Target: bacterial JAB1/Mov34/MPN/PAD-1 ubiquitin protease

Target sequence: MIIINQQQIQEIVRHSRDCLPNEGCGLLGGIWAGECKMVKKVYLMRNIDESPEHFSMDAREQFAAVADMRKNGWNLLGNFHSHPATPSRPSLEDVRLAFDPSLSYLILSLLQPDCPVLNSFLICSNDVKKEKMIHSEWVPYG

Starting binder: MKFDSFDFSDEELDLMVEAFEEIMEDEFGIKKGKRPKENRPEYAKLTFHFLRLYMEHPEEFIEFVKEYLKKRKKKKK

Folding the sequences together gives this model.
């Protein structure tokens, strides 16, 4: 399961809305507490594809984000991207590009921009499962 | 000690980016500064491997990056 607070959710929503009509994307850093992933920081990324249907994150930006995670003693927990015109479900391409089954793959649907839908998925080869997401009120960095 | 003497520097970030771009050019024909188009899966896969190696084996990975770039410069000469 993954724990994310309201401030982190709002960062994802705001960034993804600002990217419209293109997909928004980014990385999630934090800690493992047993089998639970606790998000400590959302790393907002530029979609270098500039596409409403797919995304790529700039390699330098990703390396810098992971360096920041290491500096803080955090792990890479997952990533997120938005679907401007489709539901919060992984596409075939999302499944093919899910290289690590331990990561959380968050998808924000902006199909209804005033009613965003955020879900988390675990993806192992072609097996897609919806991951339990717990919303918390704690600050992501103390 | 939880804080060792190894700190990530902008120089190491630059080295990682340079090696990434050289590999993308050599293996997939993507020139420096160009974004992937048809090679989006290869770009994503190489990026993921760099992230994983850096997270799991940072010192060994940076040494590999340095050696790769050193050999690359000799080949270009």
């Amino acid at each position: 399961m993954i724990i994310i607070n309201q401030q982190q959710i709002q960062e994802i929503v705001r960034h993804s809305r600002d990217c419209l009509p293109n997909e928004g994307c980014g990385l999630l850093g934090g800690i493992w507490a047993g089998e639970c992933k606790m998000v400590k920081k959302v790393y907002l990324m530029r979609n270098i594809d500039e596409s409403p249907e797919h995304f790529s994150m700039d390699a330098r930006e990703q390396f810098a984000a992971v360096a920041d995670m290491r500096k803080n003693g955090w792990n890479l927990l997952g990533n997120f991207h938005s679907h401007p015109a489709t539901p919060s479900r992984p596409s075939l391409e999302d499944v093919r590009l899910a290289f690590d089954p331990s990561l959380s793959y968050l998808i924000l649907s902006l199909l209804q921009p005033d009613c965003p839908v955020l879900n988390s998925f675990l993806i192992c080869s072609n097996d897609v499962k919806k991951e339990k997401m717990i919303h918390s009120e704690w600050v992501p960095y103390g | 000690m939880k804080f060792d003497s190894f700190d990530f520097s902008d120089e190491e970030l630059d080295l990682m980016v340079e090696a990434f771009e050289e590999i993308m050019e050599d293996e997939f024909g993507i020139k420096k500064g160009k974004r992937p188009k048809e090679n989006r899966p290869e770009y994503a896969k190489l990026t993921f491997h760099f992230l994983r190696l850096y997270m799991e084996h940072p010192e060994e990975f940076i040494e590999f990056v340095k050696e790769y770039l050193k050999k690359r410069k000799k080949k270009k000469k």

Nothing here was tested at the bench: all structures and effects on binding are model predictions.

## Round 1

Q: Binder Leu13 rests against the target's Arg60, Phe63 and Ala64. Does L13E make a weaker binder?

A: Yes, it is predicted to be weaker. Glu13 only grazes target Ala64 and Ala67. A charged side chain probably suits this largely nonpolar patch poorly.

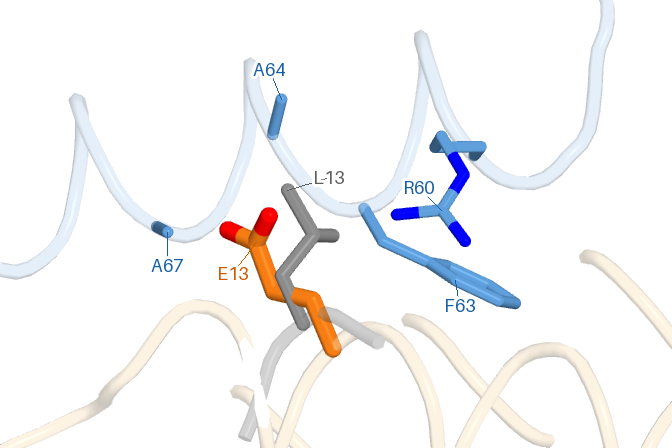
L13E, with the old side chain gray, the new one orange, and target Arg60, Phe63, Ala64 and Ala67 blue. The close-ups each come from a single predicted structure, whose polar contacts are dashed; some don't hold up in repeat predictions, and the text doesn't count them.

## Round 2

Q: Besides Leu13, L13K+R40Y+L51E replaces binder Arg40, which bonds to target Asp49, Glu93, His54 and the Phe55 backbone, and Leu51, which touches target Gln62, Phe63 and Val66. Would this hurt the grip?

A: Yes, predicted binding weakens greatly, and no reliable pose emerges. Burying charges and removing salt bridges could both contribute.

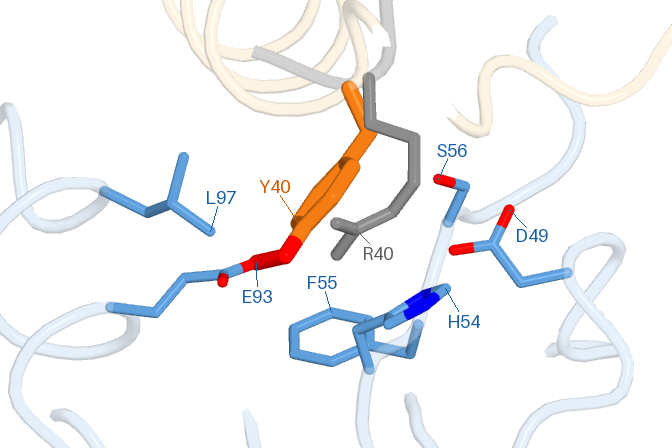
R40Y with target Asp49, His54 and Glu93.

## Round 3

Q: Binder Phe6 has no lasting contact, Arg35 touches target Ile48, and Phe50 touches target Phe63. Is F6M+R35I+F50E at least as good as the running best?

A: No, it is predicted to fall short. Met6 stays free, Ile35 hardly reaches Ile48, and Glu50 still meets Phe63. Binder Arg40 loses its bonds to target His54, Phe55 and Glu93, which may explain the drop.

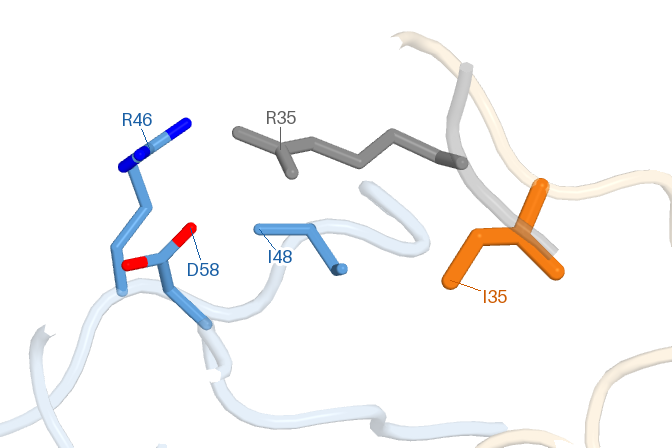
R35I with target Arg46, Ile48 and Asp58.

## Round 4

Q: R40T+A44I+R52N replaces the binder's salt-bridging Arg40, its Ala44, which brushes target Leu97 and Phe99, and its unengaged Arg52. Is the binder weaker?

A: Yes, far weaker in the prediction. Ile44 packs against Leu97 and Phe99, and Asn52 grazes target Asp100, but Thr40 holds nothing. The added packing apparently cannot replace arginine's polar network.

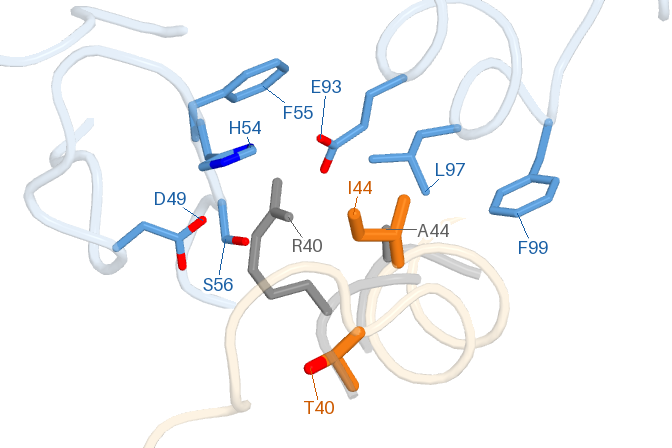
R40T+A44I with target Asp49, Glu93, Leu97 and Phe99.

## Round 5

Q: Binder Pro41 skims target Leu97 and Phe99, Phe50 meets target Phe63, and Arg52 is free. Would P41R+F50R+R52H loosen the grip?

A: Yes, the expected loss is large, and the binder finds no dependable placement. Arginine at the nonpolar Phe63 contact is one possible cause among these changes.

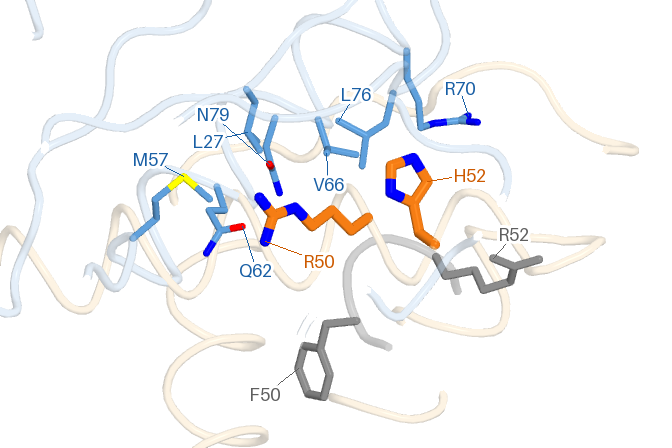
F50R+R52H laid onto the earlier pose, with target Gln62, Val66 and Arg70.

## Round 6

Q: F50K alone replaces the binder ring that lies against target Phe63. Does it match the running best?

A: No, it is predicted to fall far short, with no trustworthy pose. Glu50 kept this contact in round 3, whereas the Arg50 variant also lost its pose, so positive charge seems especially unwelcome.

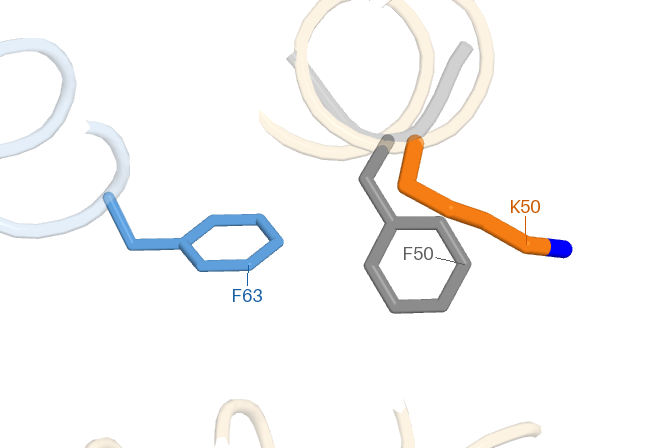
F50K with target Phe63.

## Round 7

Q: Binder Glu21 has no steady partner, while Pro41 and Ala44 lightly touch target Leu97 and Phe99. Does E21W+P41E+A44H weaken binding?

A: No, predicted binding is stronger, and this becomes the running best. Glu41 forms a salt bridge with target Arg96 and packs against Leu97. His44 nestles against Leu97 and Phe99 and hydrogen-bonds to target Ser56 and the Phe55 backbone. Trp21 stays unengaged. Filling this underused space with matching polar groups probably helps, though no change is tested alone.

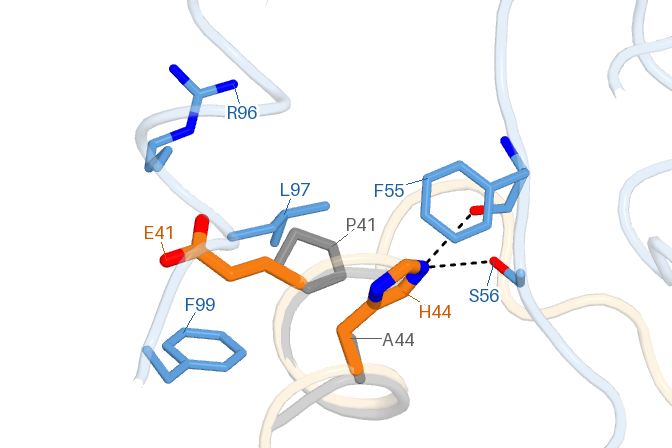
P41E+A44H with target Phe55, Ser56, Arg96, Leu97 and Phe99.

## Round 8

Q: Would L13V, shortening the binder side chain that touches target Arg60, Phe63 and Ala64, hurt the grip?

A: No, it improves the modelled grip and is carried forward. Val13 keeps Phe63 and Ala64 but leaves Arg60. Binder Glu12 and Tyr54 gain bonds to target Arg70, and binder Arg35 to the target's Ile48 backbone. A smaller, still nonpolar residue may let the helices settle better.

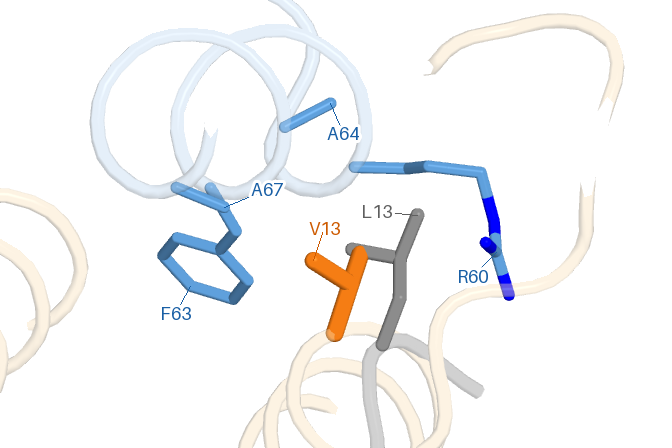
L13V with target Arg60, Phe63 and Ala64.

## Round 9

Q: Binder Leu51 sits against target Gln62, Phe63 and Val66. Is L51M at least as good as the running best?

A: Yes, it is predicted to be about equal, so Leu51 stays. Methionine keeps the same partners, suggesting that either nonpolar chain fits.

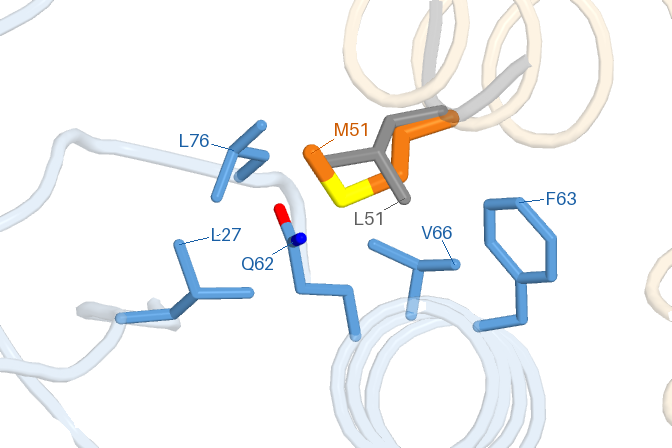
L51M with target Gln62, Phe63 and Val66.

## Round 10

Q: Binder Val13 touches target Phe63 and Ala64, Phe20 touches target Ala59 and Phe63, and Arg40 bridges target Asp49 and Glu93. Does V13L+F20N+R40L make a weaker binder?

A: Yes, much weaker by prediction. Leu13 regains target Arg60, but Asn20 and Leu40 make only glancing contact. Losing aromatic packing and salt bridges together is the likely cost.

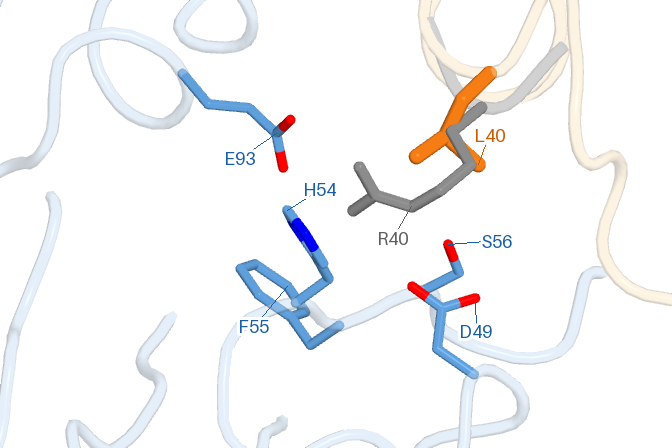
R40L with target Asp49, His54 and Glu93.

## Round 11

Q: Binder Tyr43 touches target Ile48 and Ser56 and bonds to the Met57 and Ala59 backbone. Binder Lys45 touches target Phe99, and Tyr54 bonds to target Arg70 beside Val66 and Ala67. Would Y43H+K45M+Y54F hurt the grip?

A: Yes, binding is expected to weaken. Met45 keeps Phe99, but His43 loses the backbone bonds, and Phe54 leaves Arg70, packing against target Phe63 and Val66. The tyrosine hydroxyls probably matter.

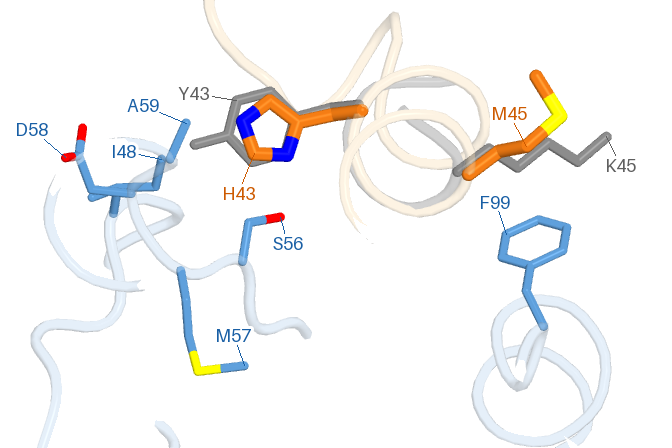
Y43H+K45M with target Ile48, Met57, Ala59 and Phe99.

## Round 12

Q: Binder Asp14 pairs with target Arg60, Val17 touches target Arg60 and Phe63, and Tyr43 bonds to the target backbone. Does D14L+V17I+Y43K measure up to the running best?

A: No, its predicted binding is poorer. Leu14 and Lys43 have no steady partners, and Ile17 keeps only Arg60. Binder Phe3 finds new packing, which apparently cannot offset these losses.

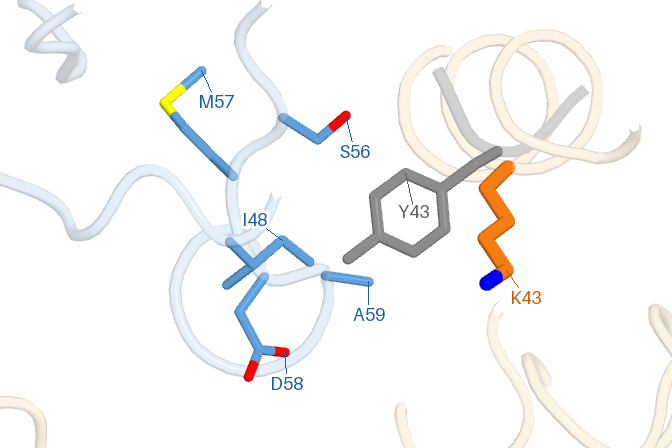
Y43K with target Ile48, Ser56, Met57 and Ala59.

## Round 13

Q: Binder Ser5, in the N-terminal loop, has no lasting contact. Does S5N weaken binding?

A: No, it is predicted to be equivalent and is not kept. Asn5 makes a backbone hydrogen bond to target Lys41, but this peripheral contact seems to add little.

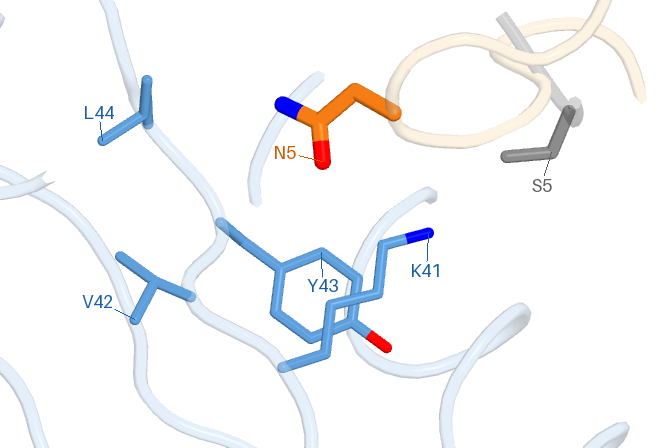
S5N with target Lys41 and Val42, the old binder laid onto the new pose.

## Round 14

Q: Binder Asp14 pairs with target Arg60, Arg40 with target Asp49, Glu93 and His54, and Tyr54 with target Arg70. Would D14Q+R40K+Y54W loosen the grip?

A: Yes, the computed grip weakens. Lys40 keeps its salt bridges but loses His54, Gln14 gives up the Arg60 salt bridge, and Trp54 packs broadly without bonding to Arg70. Similar side chains seem to preserve only part of the polar network.

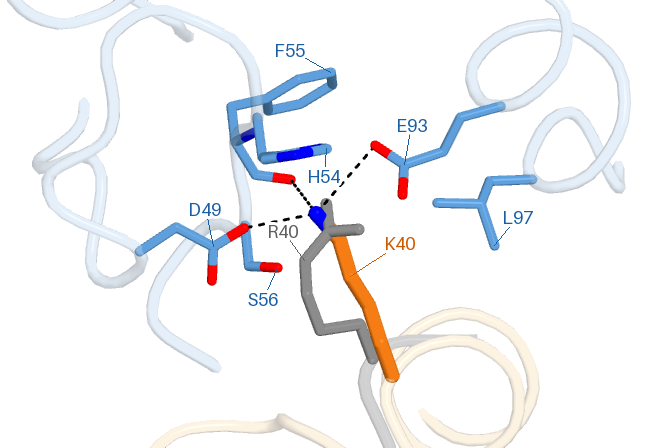
R40K with target Asp49, His54, Phe55 and Glu93.

## Round 15

Q: Binder Asp4 holds nothing on the target. Is D4S as good as the running best?

A: Yes, it matches in the prediction, and Asp4 stays. Ser4 is also unengaged, so this charge is probably dispensable.

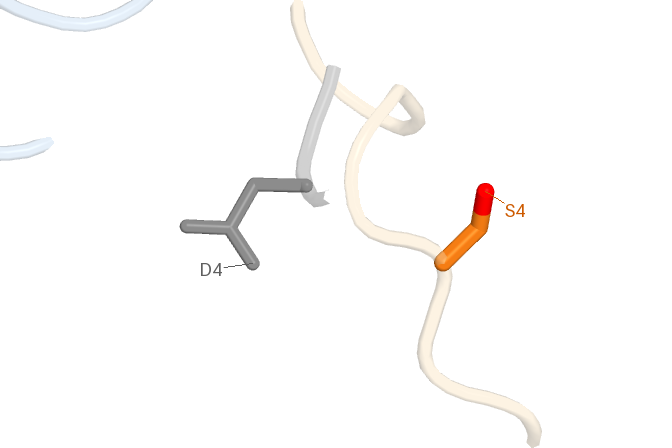
D4S, the old binder laid onto the new pose, with no target residue close enough to draw.

## Round 16

Q: Binder Lys37 lies in a loop without steady target contact. Does K37P make the binder weaker?

A: No, predicted binding is about the same, and the change is not adopted. Pro37 is equally unengaged. Nearby binder Arg35 loses its bonds to target Ile48 and Glu50, suggesting these are expendable.

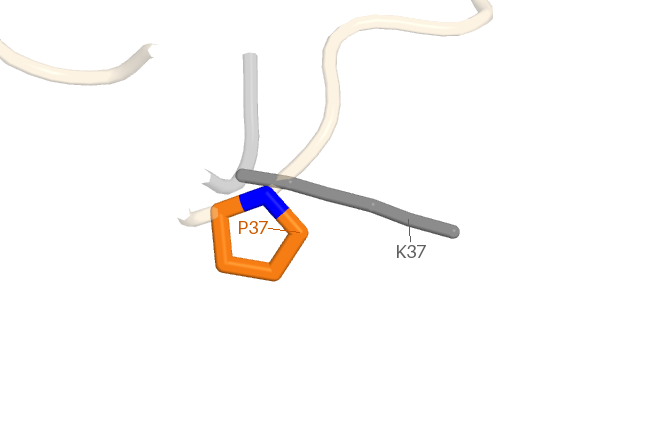
K37P, with no target residue close enough to draw.

## Round 17

Q: Binder Arg35 bonds to target Ile48 and Glu50, Arg40 bridges target Asp49 and Glu93, and Tyr54 bonds to target Arg70. Would R35Q+R40M+Y54F hurt the grip?

A: Yes, weaker binding is predicted. Gln35 makes only faint contact, Met40 merely leans on target His54, and Phe54 again leaves Arg70. Given round 16, the losses at 40 and 54 are the likelier causes.

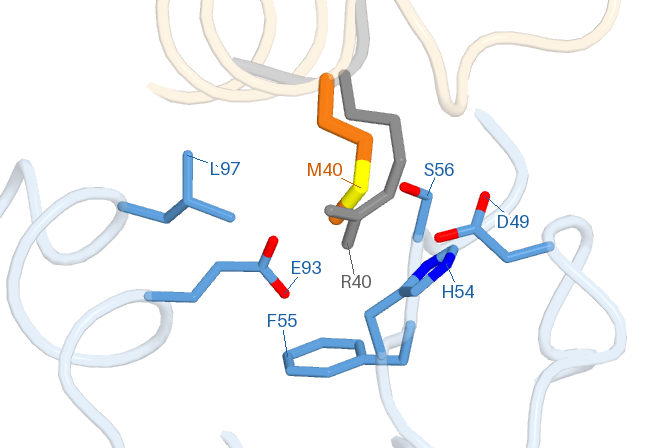
R40M with target Asp49, His54 and Glu93.

## Round 18

Q: Binder Phe3 has no steady target partner. Does F3K keep pace with the running best?

A: Yes, it is expected to bind about as well, and Phe3 stays. Lys3 makes no lasting contact either, which fits a tolerant N-terminal loop.

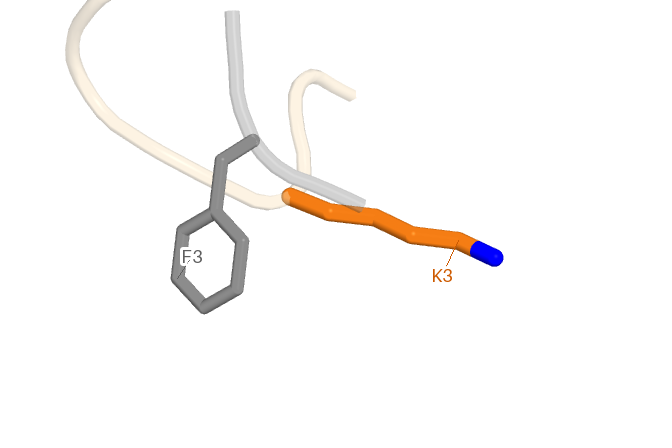
F3K, the old binder laid onto the new pose, with no target residue close enough to draw.

## Round 19

Q: Binder Ser5 is free, Met16 touches target Phe63, and Phe48 touches target Phe99 and Asp100. Does S5Y+M16L+F48Y weaken binding?

A: No, the prediction is equivalent, and the running best stands. Tyr5 grazes target Lys71, Leu16 keeps Phe63, and Tyr48 adds a hydrogen bond to Asp100. Preserved packing probably explains the tie; the new bond brings no evident gain.

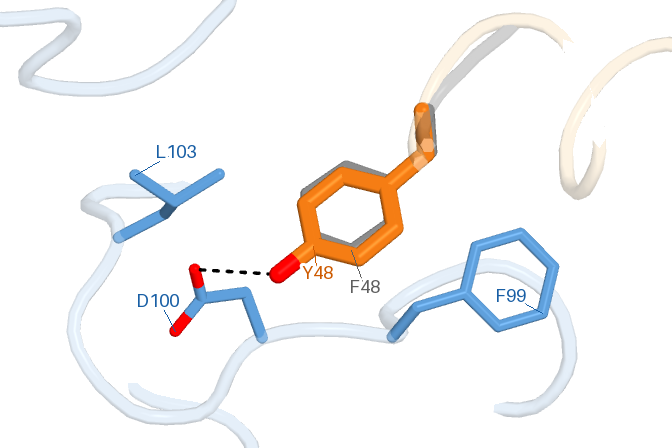
F48Y with target Phe99, Asp100 and Leu103.

## What this target wants

The best design overall carries L13V+E21W+P41E+A44H, from rounds 7 and 8. It is predicted to bind better than the start, with a confidently modelled interface.

Final binder: MKFDSFDFSDEEVDLMVEAFWEIMEDEFGIKKGKRPKENREEYHKLTFHFLRLYMEHPEEFIEFVKEYLKKRKKKKK

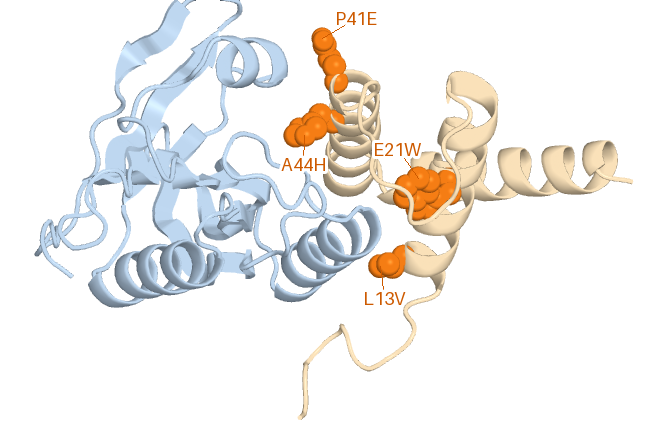
The final complex, with the target pale blue, the binder pale orange, and changed side chains as orange spheres.

The predictions favor nonpolar cover for the target helix around Phe63 and Val66: compact Val at binder position 13, Met or Leu at 16 and 51, Val at 17, and Phe at 20 and 50. An aromatic ring at binder position 48 suits target Phe99.

Around this core, they favor matched polar partners. Binder Arg40 reaches target Asp49, Glu93 and His54, and every variant replacing it fares worse, though always alongside other changes. Binder Tyr43 and His44 bond to the target loop leading into that helix. Binder Glu41 pairs with target Arg96, Asp14 with target Arg60, and Glu12 and Tyr54 with target Arg70.

The predictions argue against charge at binder position 13, positive charge at 50, and giving up Arg40 or the tyrosines at 43 and 54. Binder loop positions 3, 4, 5 and 37 accept the changes tried, with little predicted gain or loss.